# Editing a nanobody against a KTSC domain-containing protein

Target, a KTSC domain-containing protein from Hyphomicrobiales: MHMKPVKSSMISQVGYDAAKKVLHVHFPSGAQYEYHEVEPETHLALISAKSIGQHFIKHVRGVFKHRQIEATK

Starting nanobody (numbered sequentially, as is the target): QVQLVESGGGLAKPGGSLRLSCVATGTPSSSHNTGWYRQAPGKDRELVAEIWRDGLILYADSVKGRFTISRDDAKNAVYLQMSDLKSEDTAVYYCNILRQPGGRYRYANIYYWGQGTRVTVSS

Computed backbone of the complex, before any changes:
């Protein structure tokens, strides 16, 4: 799974593990979240959105189970 | 019951500043994601800024660098400092709490909204 930068003030990078259906989201602060049970279509819609940040807020954040990954020290 | 009361809106000139306040009752705002949305006439409501329970802060592209969200846990309040205001910032601004009940209700988001406070930026 490879993280790719995105054009957004809210999100710095997005990665998707299609086999596990896990969406990885990195924020400019360094925070890292995983979103689970995310279908490939949802990932495509996010990275193709006119506003990736607003799409994330409306369609990902709070829709899918998530886990915060411990950030670096 | 959860209640949110916004204040601080009004008329500003381009380049000006306003500070919005939102006081919550009925739940600690620090236990949830809290923030500000806005809606201009004929447009969809959009996120302006949000602070998550773990301290993560998000800003919309259009306001980053000009607006600052902050939280005062002792007053159960959330603030939006708006600087370098532009005509496109004209909208009704709503305070919001997003409550996500534990495990069982992770997909059942509960949104609480204030009544809104109008911001008008015109020359």
């Amino acid at each position: 799974m490879h993280m790719k930068p995105v054009k957004s003030s809210m999100i710095s990078q997005v990665g998707y593990d299609a086999a596990k259906k896990v969406l990885h989201v990195h924020f400019p602060s360094g925070a890292q979240y995983e979103y689970h049970e995310v279908e490939p279509e949802t990932h495509l819609a996010l990275i193709s959105a006119k506003s990736i940040g607003q799409h994330f807020i409306k369609h990902v954040r709070g829709v899918f189970k998530h886990r915060q990954i411990e950030a670096t020290k | 019951q959860v209640q949110l009361v916004e204040s601080g809106g009004g008329l500003a000139k381009p380049g000006g500043s306003l500070r919005l306040s939102c006081v919550a009752t009925g739940t600690p705002s620090s236990s949830h994601n809290t923030g500000w949305y806005r809606q201009a006439p004929g447009k969809d409501r959009e996120l302006v800024a949000e602070i998550w329970r773990d301290g993560l802060i998000l800003y919309a592209d259009s306001v980053k660098g000009r607006f600052t969200i902050s939280r005062d846990d002792a007053k159960n309040a959330v603030y939006l400092q708006m600087s370098d205001l532009k005509s496109e910032d004209t909208a009704v601004y709503y305070c919001n709490i997003l409550r996500q009940p534990g495990g069982r209700y992770r997909y059942a988001n509960i949104y609480y909204w204030g009544q809104g406070t109008r911001v008008t930026v015109s020359s």

Every structure and every effect on binding here is a computer model's prediction, not a measurement.

## Leu56Gln, Leu58Tyr, Leu98Ile and Asn109Phe

In the binder's CDR2, Leu56 rests on target Phe27, and Leu58 on Met10 and Phe27. In CDR3, Leu98 lies against target Arg61 and Asn109 hydrogen-bonds to the Gly62 backbone.

This mutant ranks far below the starting design, which remains the incumbent, the best so far. No reliable binding pose emerges. Disturbed packing and the loss of Asn109's polar group are both plausible causes.

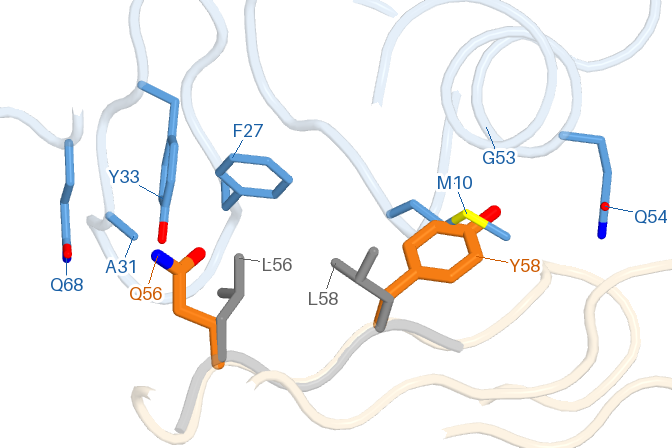
Leu58Tyr and Leu56Gln, overlaid on the earlier pose near target Met10 and Phe27, with old side chains gray, new ones orange and target residues blue. The close-ups each come from a single predicted structure, whose polar contacts are dashed; the text counts only contacts that most of the models share.

## Asn33Thr and Tyr59Arg

The binder's Asn33, in CDR1, only grazes target Arg61, while Tyr59 in CDR2 bonds to target Ser9 through its backbone.

The ranking hardly moves, and the incumbent stays. Thr33 also grazes Arg61, and Arg59 keeps the Ser9 bond, which makes sense for a contact that does not use the side chain.

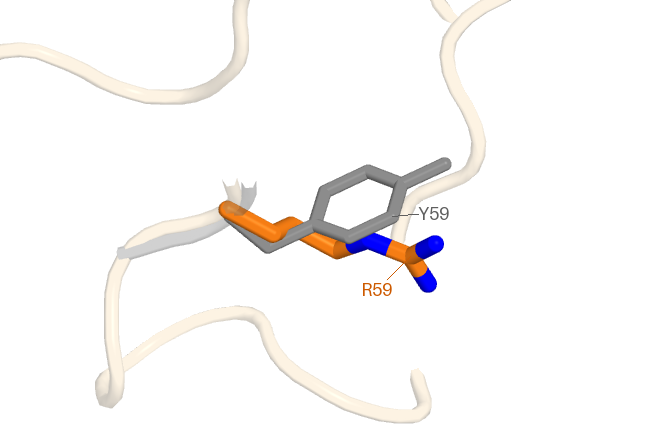
Tyr59Arg, with no target residue near enough to draw.

## Tyr105Arg

Tyr105, in the binder's CDR3, has no consistent contact with the target.

The modelled interaction is about as strong as before, so the edit is not kept. Arg105 merely brushes target Glu37 and Lys65, apparently too loosely for its charge to help. Elsewhere, binder Arg106 gains packing on target Phe64, and Asp54 loses its bond to target Gln68.

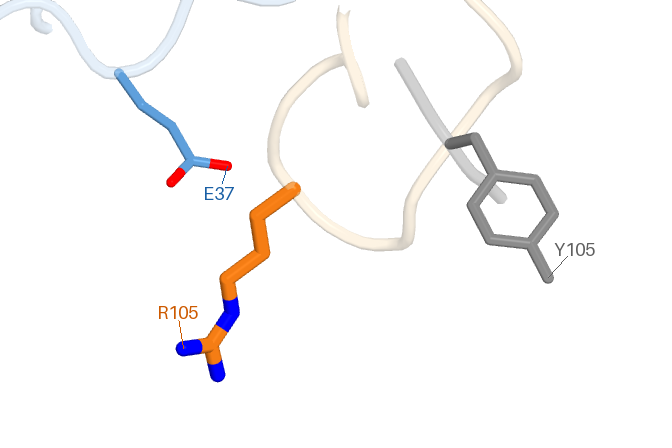
Tyr105Arg near target Glu37, with the old binder overlaid on the new pose.

## Asp54Met, Leu58Glu, Arg106His and Tyr107Ile

The binder's Asp54, in CDR2, hydrogen-bonds to target Tyr33 and Gln68, and Leu58 covers Met10 and Phe27. In CDR3, Arg106 skims target Gly62 and Lys65, and Tyr107 skims Gly62.

Here the modelled interaction gets much weaker, with no convincing pose. The CDR2 edits are the natural suspects, though neither is isolated: methionine cannot replace aspartate's hydrogen bonds, and glutamate puts a charge on a hydrophobic patch.

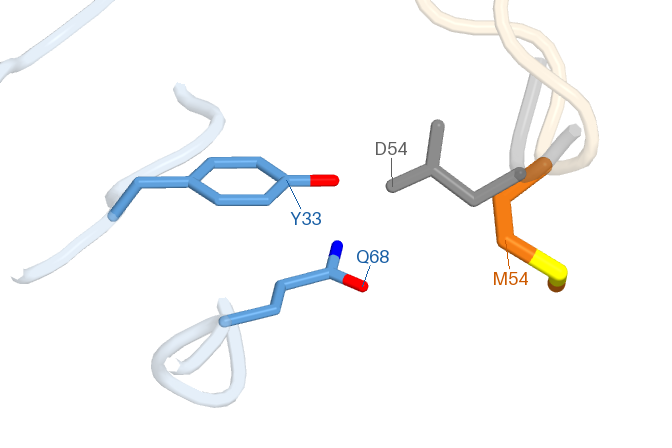
Asp54Met, overlaid on the earlier pose beside target Tyr33 and Gln68.

## Leu56Asn and Arg104Gly

Binder Leu56 sits on target Phe27, whereas Arg104 in CDR3 makes no lasting contact.

The mutant ranks higher and becomes the incumbent. Asn56 still packs on Phe27 and adds a hydrogen bond to target Ser29. In CDR3, Gly104 and Gly103 form backbone-to-backbone bonds with target Val63 and His66 respectively, and Tyr105 bonds to Glu37. Glycine's flexibility may let the loop settle along the target's main chain, but either edit could account for the gain.

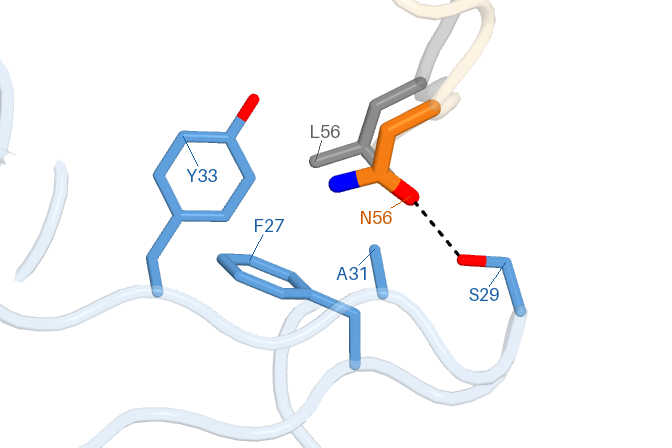
Leu56Asn with target Phe27 and Ser29.

## Trp52Tyr, Asp54Ser, Gly103Met and Asn109Gly

Trp52, in the binder's CDR2, packs against target Phe27, Tyr33, Phe56 and Arg61. Asp54 bonds to target Tyr33 and Gln68, Gly103 to His66, and Asn109 to Gly62.

The ranking drops steeply, and the model cannot place the binder with confidence. Three interface side chains shrink while a loop glycine gains bulk, so the damage could come from several places.

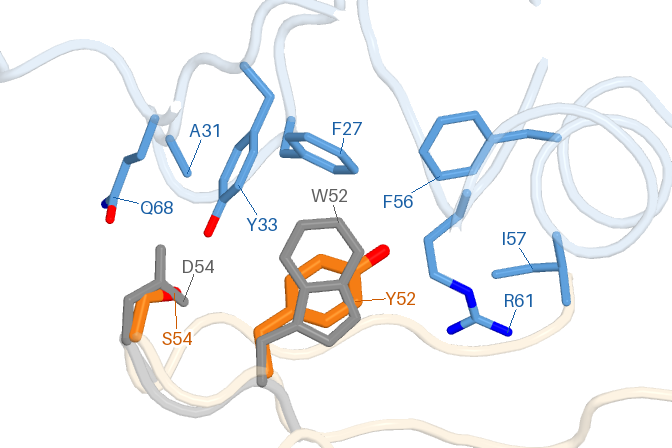
Trp52Tyr and Asp54Ser, overlaid on the earlier pose among target Phe27, Tyr33, Phe56, Arg61 and Gln68.

## Gln100Leu

The binder's Gln100, in CDR3, lightly touches target Arg61, Gly62 and His66.

With leucine there, the modelled interaction gets stronger, and this mutant takes over as incumbent. Leu100 touches the same residues just as lightly, and binder Arg106 loses a backbone bond to target Val63. The contacts do not explain the improvement.

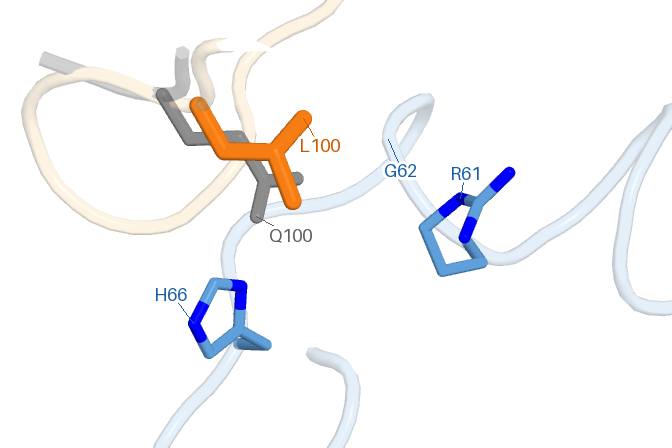
Gln100Leu near target Arg61, Gly62 and His66.

## Asp54Thr, Tyr59Asp, Gly103Arg and Tyr105His

Binder Asp54 bonds to target Tyr33 and Gln68. The backbones of Tyr59 and Gly103 bond to target Ser9 and His66 respectively, and Tyr105 now leans on Lys65.

This combination ranks far lower and yields no trustworthy pose. Like the previous set that failed, it replaces both Asp54 and Gly103, which casts suspicion on them without singling out either.

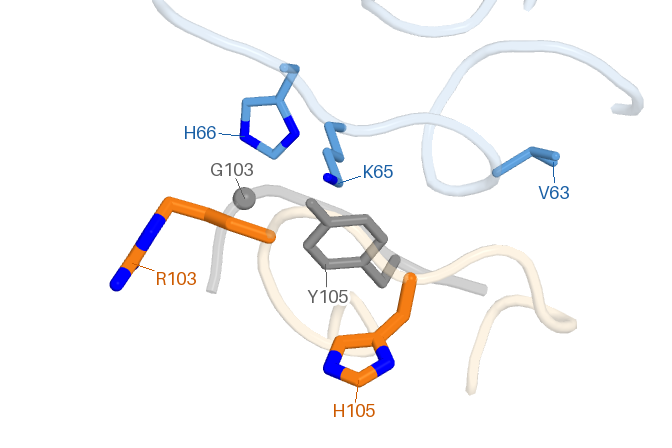
Tyr105His and Gly103Arg near target Val63, Lys65 and His66.

## Leu100Ser and Tyr105His

In the binder's CDR3, Leu100 brushes target Arg61, Gly62 and His66, and Tyr105 packs against Lys65.

The modelled interaction weakens, so the incumbent holds. Neither Ser100 nor His105 keeps a steady contact. Both are smaller than the residues they replace and may simply fall short of the target.

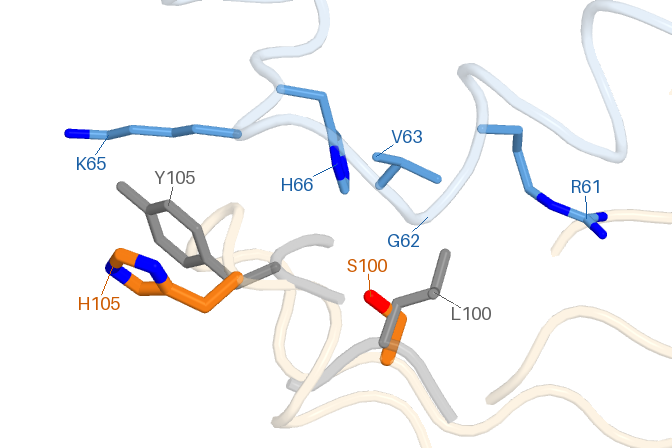
Tyr105His and Leu100Ser with target Arg61, Gly62, Lys65 and His66.

## Asn33Tyr, Ile57Leu, Tyr105Arg and Tyr111Asp

Binder Asn33 scarcely reaches target Arg61, and Tyr105 rests on Lys65. Ile57 in CDR2 and Tyr111 in CDR3 have no regular contacts.

The mutant ranks higher, and all four edits pass into the new incumbent. The binder's Tyr33 packs on Arg61, while Leu98 loosens from it. Arg105 packs on Lys65 and forms a salt bridge with target Glu37. The backbones of Gly104 and Arg106 gain bonds to target Phe64 and Val63 respectively. Leu57 and Asp111 remain out of steady contact.

Tyr105Arg made no difference earlier, so the loop, since changed by Gly104 and Leu100, may now aim it better at Glu37. This mutant alone cannot apportion the credit.

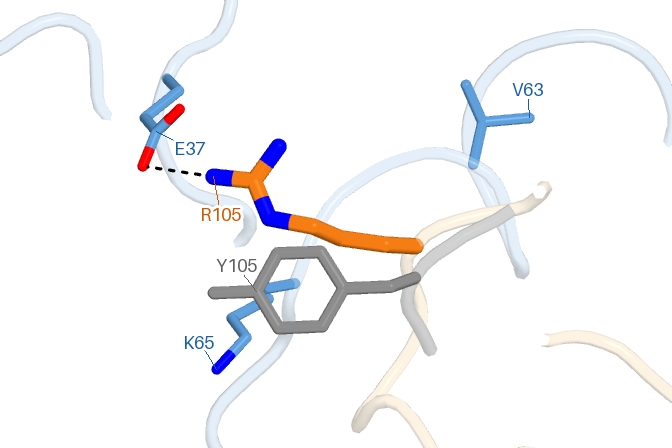
Tyr105Arg with target Glu37, Val63 and Lys65.

## Leu58Phe, Leu98Phe, Leu100Lys and Gly104Pro

Binder Leu58 packs on target Met10 and Phe27. Leu98 grazes Arg61, Leu100 grazes Gly62 and His66, and Gly104 pairs with the backbone of Val63 and Phe64.

The modelled interaction gets far weaker, and no dependable pose is found. Proline is rigid and has no backbone NH, so it could break that pairing. The larger phenylalanines might also crowd the interface.

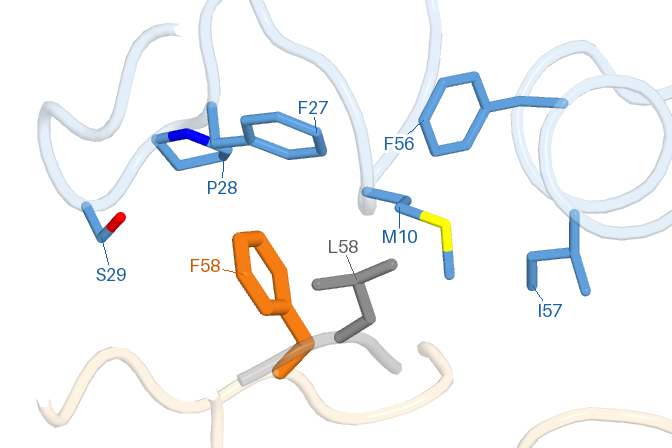
Leu58Phe beside target Met10, Phe27, Phe56 and Ile57.

## Leu98Ile and Asn109Ile

Binder Leu98 makes only glancing contact with target Arg61, while Asn109 hydrogen-bonds to the Gly62 backbone.

These two edits rank far below the incumbent, leaving the pose uncertain. Isoleucine's side chain cannot supply Asn109's bond, which may explain it. However, Leu98Ile was also in the first mutant, and its branching near the backbone could be at fault.

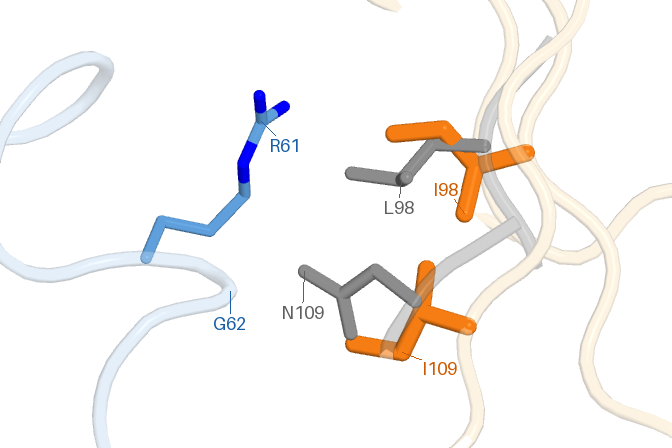
Asn109Ile and Leu98Ile, overlaid on the earlier pose by target Arg61 and Gly62.

## Tyr33Phe, Asp54Glu, Tyr59Gln and Gly102Ser

The binder's Tyr33 lies on target Arg61, Asp54 bonds to target Tyr33 and Gln68, and Tyr59's backbone bonds to Ser9. Gly102 in CDR3 has no stable contact.

The mutant ranks lower and is set aside. Phe33 and Gln59 preserve the old contacts, and Ser102 adds none. Glu54 keeps the bond to target Tyr33 but only packs on Gln68, perhaps because it is too long for both bonds. Binder Gly103 and Gly104 each lose a backbone bond, and Lys64 leaves target Ser9. New packing by binder Glu50 on Arg61 and Leu100 on Gly62 evidently does not compensate.

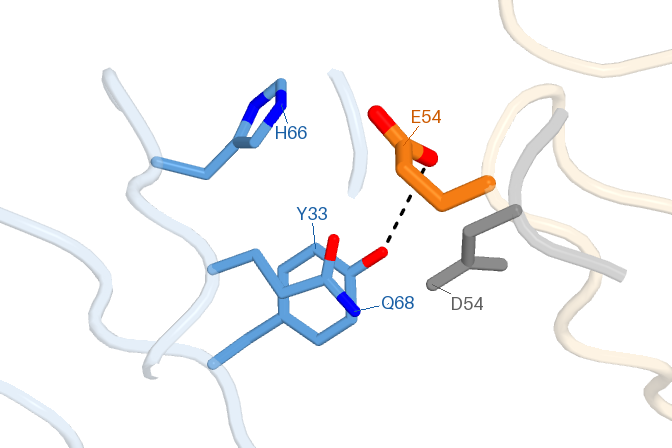
Asp54Glu with target Tyr33, His66 and Gln68.

## Arg105Tyr

The binder's Arg105 forms a salt bridge with target Glu37 and packs on Lys65.

Restoring tyrosine makes the modelled interaction weaker. Tyr105 still packs on Lys65, but the salt bridge is gone, as is one bond from binder Gly103 to target His66. This single edit shows that arginine contributes in the present design, probably through its charge, and it stays.

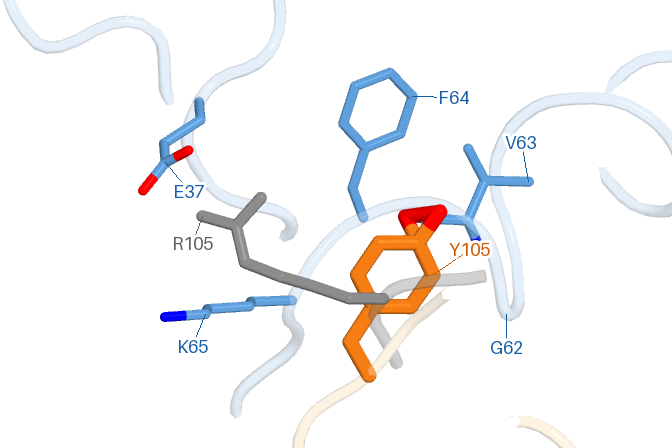
Arg105Tyr beside target Glu37 and Lys65.

## Tyr33Asp

The binder's Tyr33 packs against target Arg61.

Aspartate ranks far lower, even though it keeps that packing and adds a salt bridge to Arg61. Binder Tyr37, in the framework, loses its hydrogen bond to Arg61, and Gly104 and Arg106 lose backbone bonds to target Phe64 and Val63. Arg61 already pairs with binder Glu50, so a second acid may pull it out of position. Neutral residues at 33 were all compatible with a pose in earlier mutants.

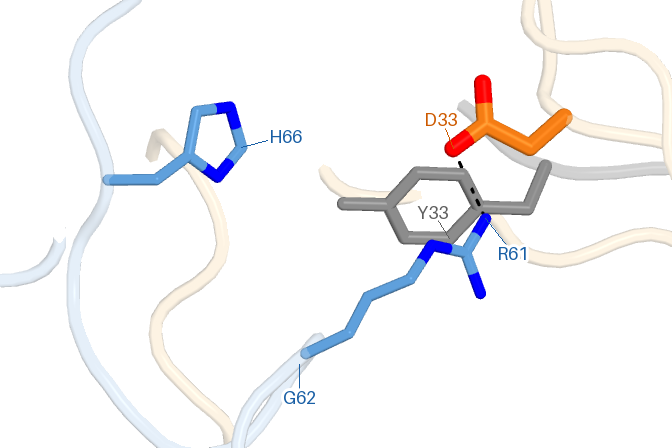
Tyr33Asp near target Arg61, Gly62 and His66.

## Asn56Ala

Binder Asn56 rests on target Phe27 and hydrogen-bonds to Ser29.

The modelled interaction becomes much weaker, with no credible pose. Leucine supported a pose without the Ser29 bond, so losing that bond is unlikely to be the whole story. Alanine is probably also too short to cover Phe27.

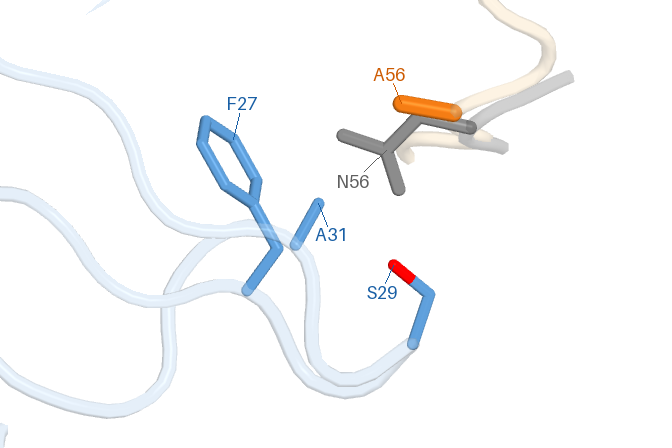
Asn56Ala with target Phe27, Ser29 and Ala31.

## Trp52Arg

Binder Trp52 nestles among target Phe27, Tyr33, Phe56 and Arg61.

This one edit sends the ranking far lower, and the model settles on no pose. Arginine likely cannot fill the aromatic pocket as the broad indole ring does, and it brings a positive charge next to Arg61.

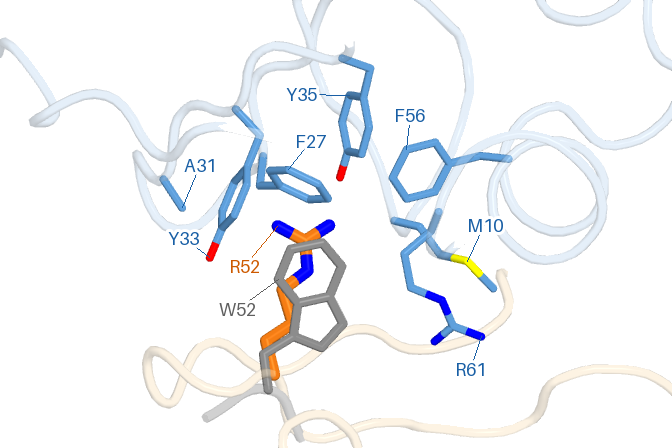
Trp52Arg, overlaid on the earlier pose among target Phe27, Tyr33, Phe56 and Arg61.

## Tyr33Trp, Leu98Tyr, Arg105Asp and Arg106Val

Binder Tyr33 packs on target Arg61, which Leu98 just touches. Arg105 pairs with Glu37 and rests on Lys65, while Arg106 packs on Val63 and bonds backbone-to-backbone with Gly62 and Val63.

The mutant falls far below the incumbent and has no well-defined pose. Asp105 would be expected to repel Glu37, and two larger rings could crowd Arg61, but these effects cannot be separated.

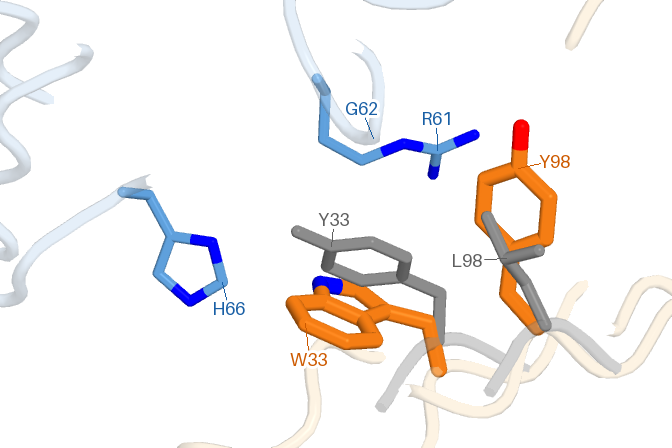
Leu98Tyr and Tyr33Trp, overlaid on the earlier pose near target Arg61, Gly62 and His66.

## The overall best design

The final incumbent carries Asn33Tyr, Leu56Asn, Ile57Leu, Gln100Leu, Arg104Gly, Tyr105Arg and Tyr111Asp. It ranks far higher than the start, and its predicted interface is moderately confident.

Final sequence: QVQLVESGGGLAKPGGSLRLSCVATGTPSSSHYTGWYRQAPGKDRELVAEIWRDGNLLYADSVKGRFTISRDDAKNAVYLQMSDLKSEDTAVYYCNILRLPGGGRRYANIDYWGQGTRVTVSS

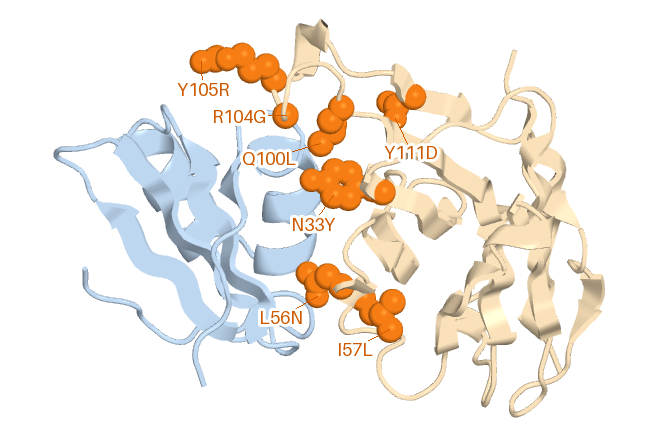
The whole final complex, with the target pale blue, the binder pale orange and the side chains that differ from the start as orange spheres.

## What this target wants from a binder

On CDR2, the predictions favor Trp52 in the pocket of target Phe27, Tyr33, Phe56 and Arg61, and a medium-sized side chain at 56, with asparagine reaching both Phe27 and Ser29. Leu58 on target Met10 and Phe27, and Asp54 on Tyr33 and Gln68, also look worth keeping, though neither was changed alone.

Around target Arg61, they favor a neutral ring at binder position 33, alongside the existing Glu50 salt bridge and Tyr37 hydrogen bond. The unedited framework adds Leu47 against target Met10 and Ile57, and Asp61 and Lys64 at Ser9.

In CDR3, they favor a backbone that can pair with target Gly62 through His66, using Gly103, Gly104 and Arg106. Arg105 supplies a positive charge for Glu37, Asn109 supplies a hydrogen bond to Gly62, and leucine is preferred at 100 for reasons that remain unclear.

The clearest things to avoid, by these predictions, are arginine at binder position 52, alanine at 56 and aspartate at 33. Replacing the glycines at 103 and 104, Leu98 or Asn109 also looks risky, although that evidence comes only from combined edits.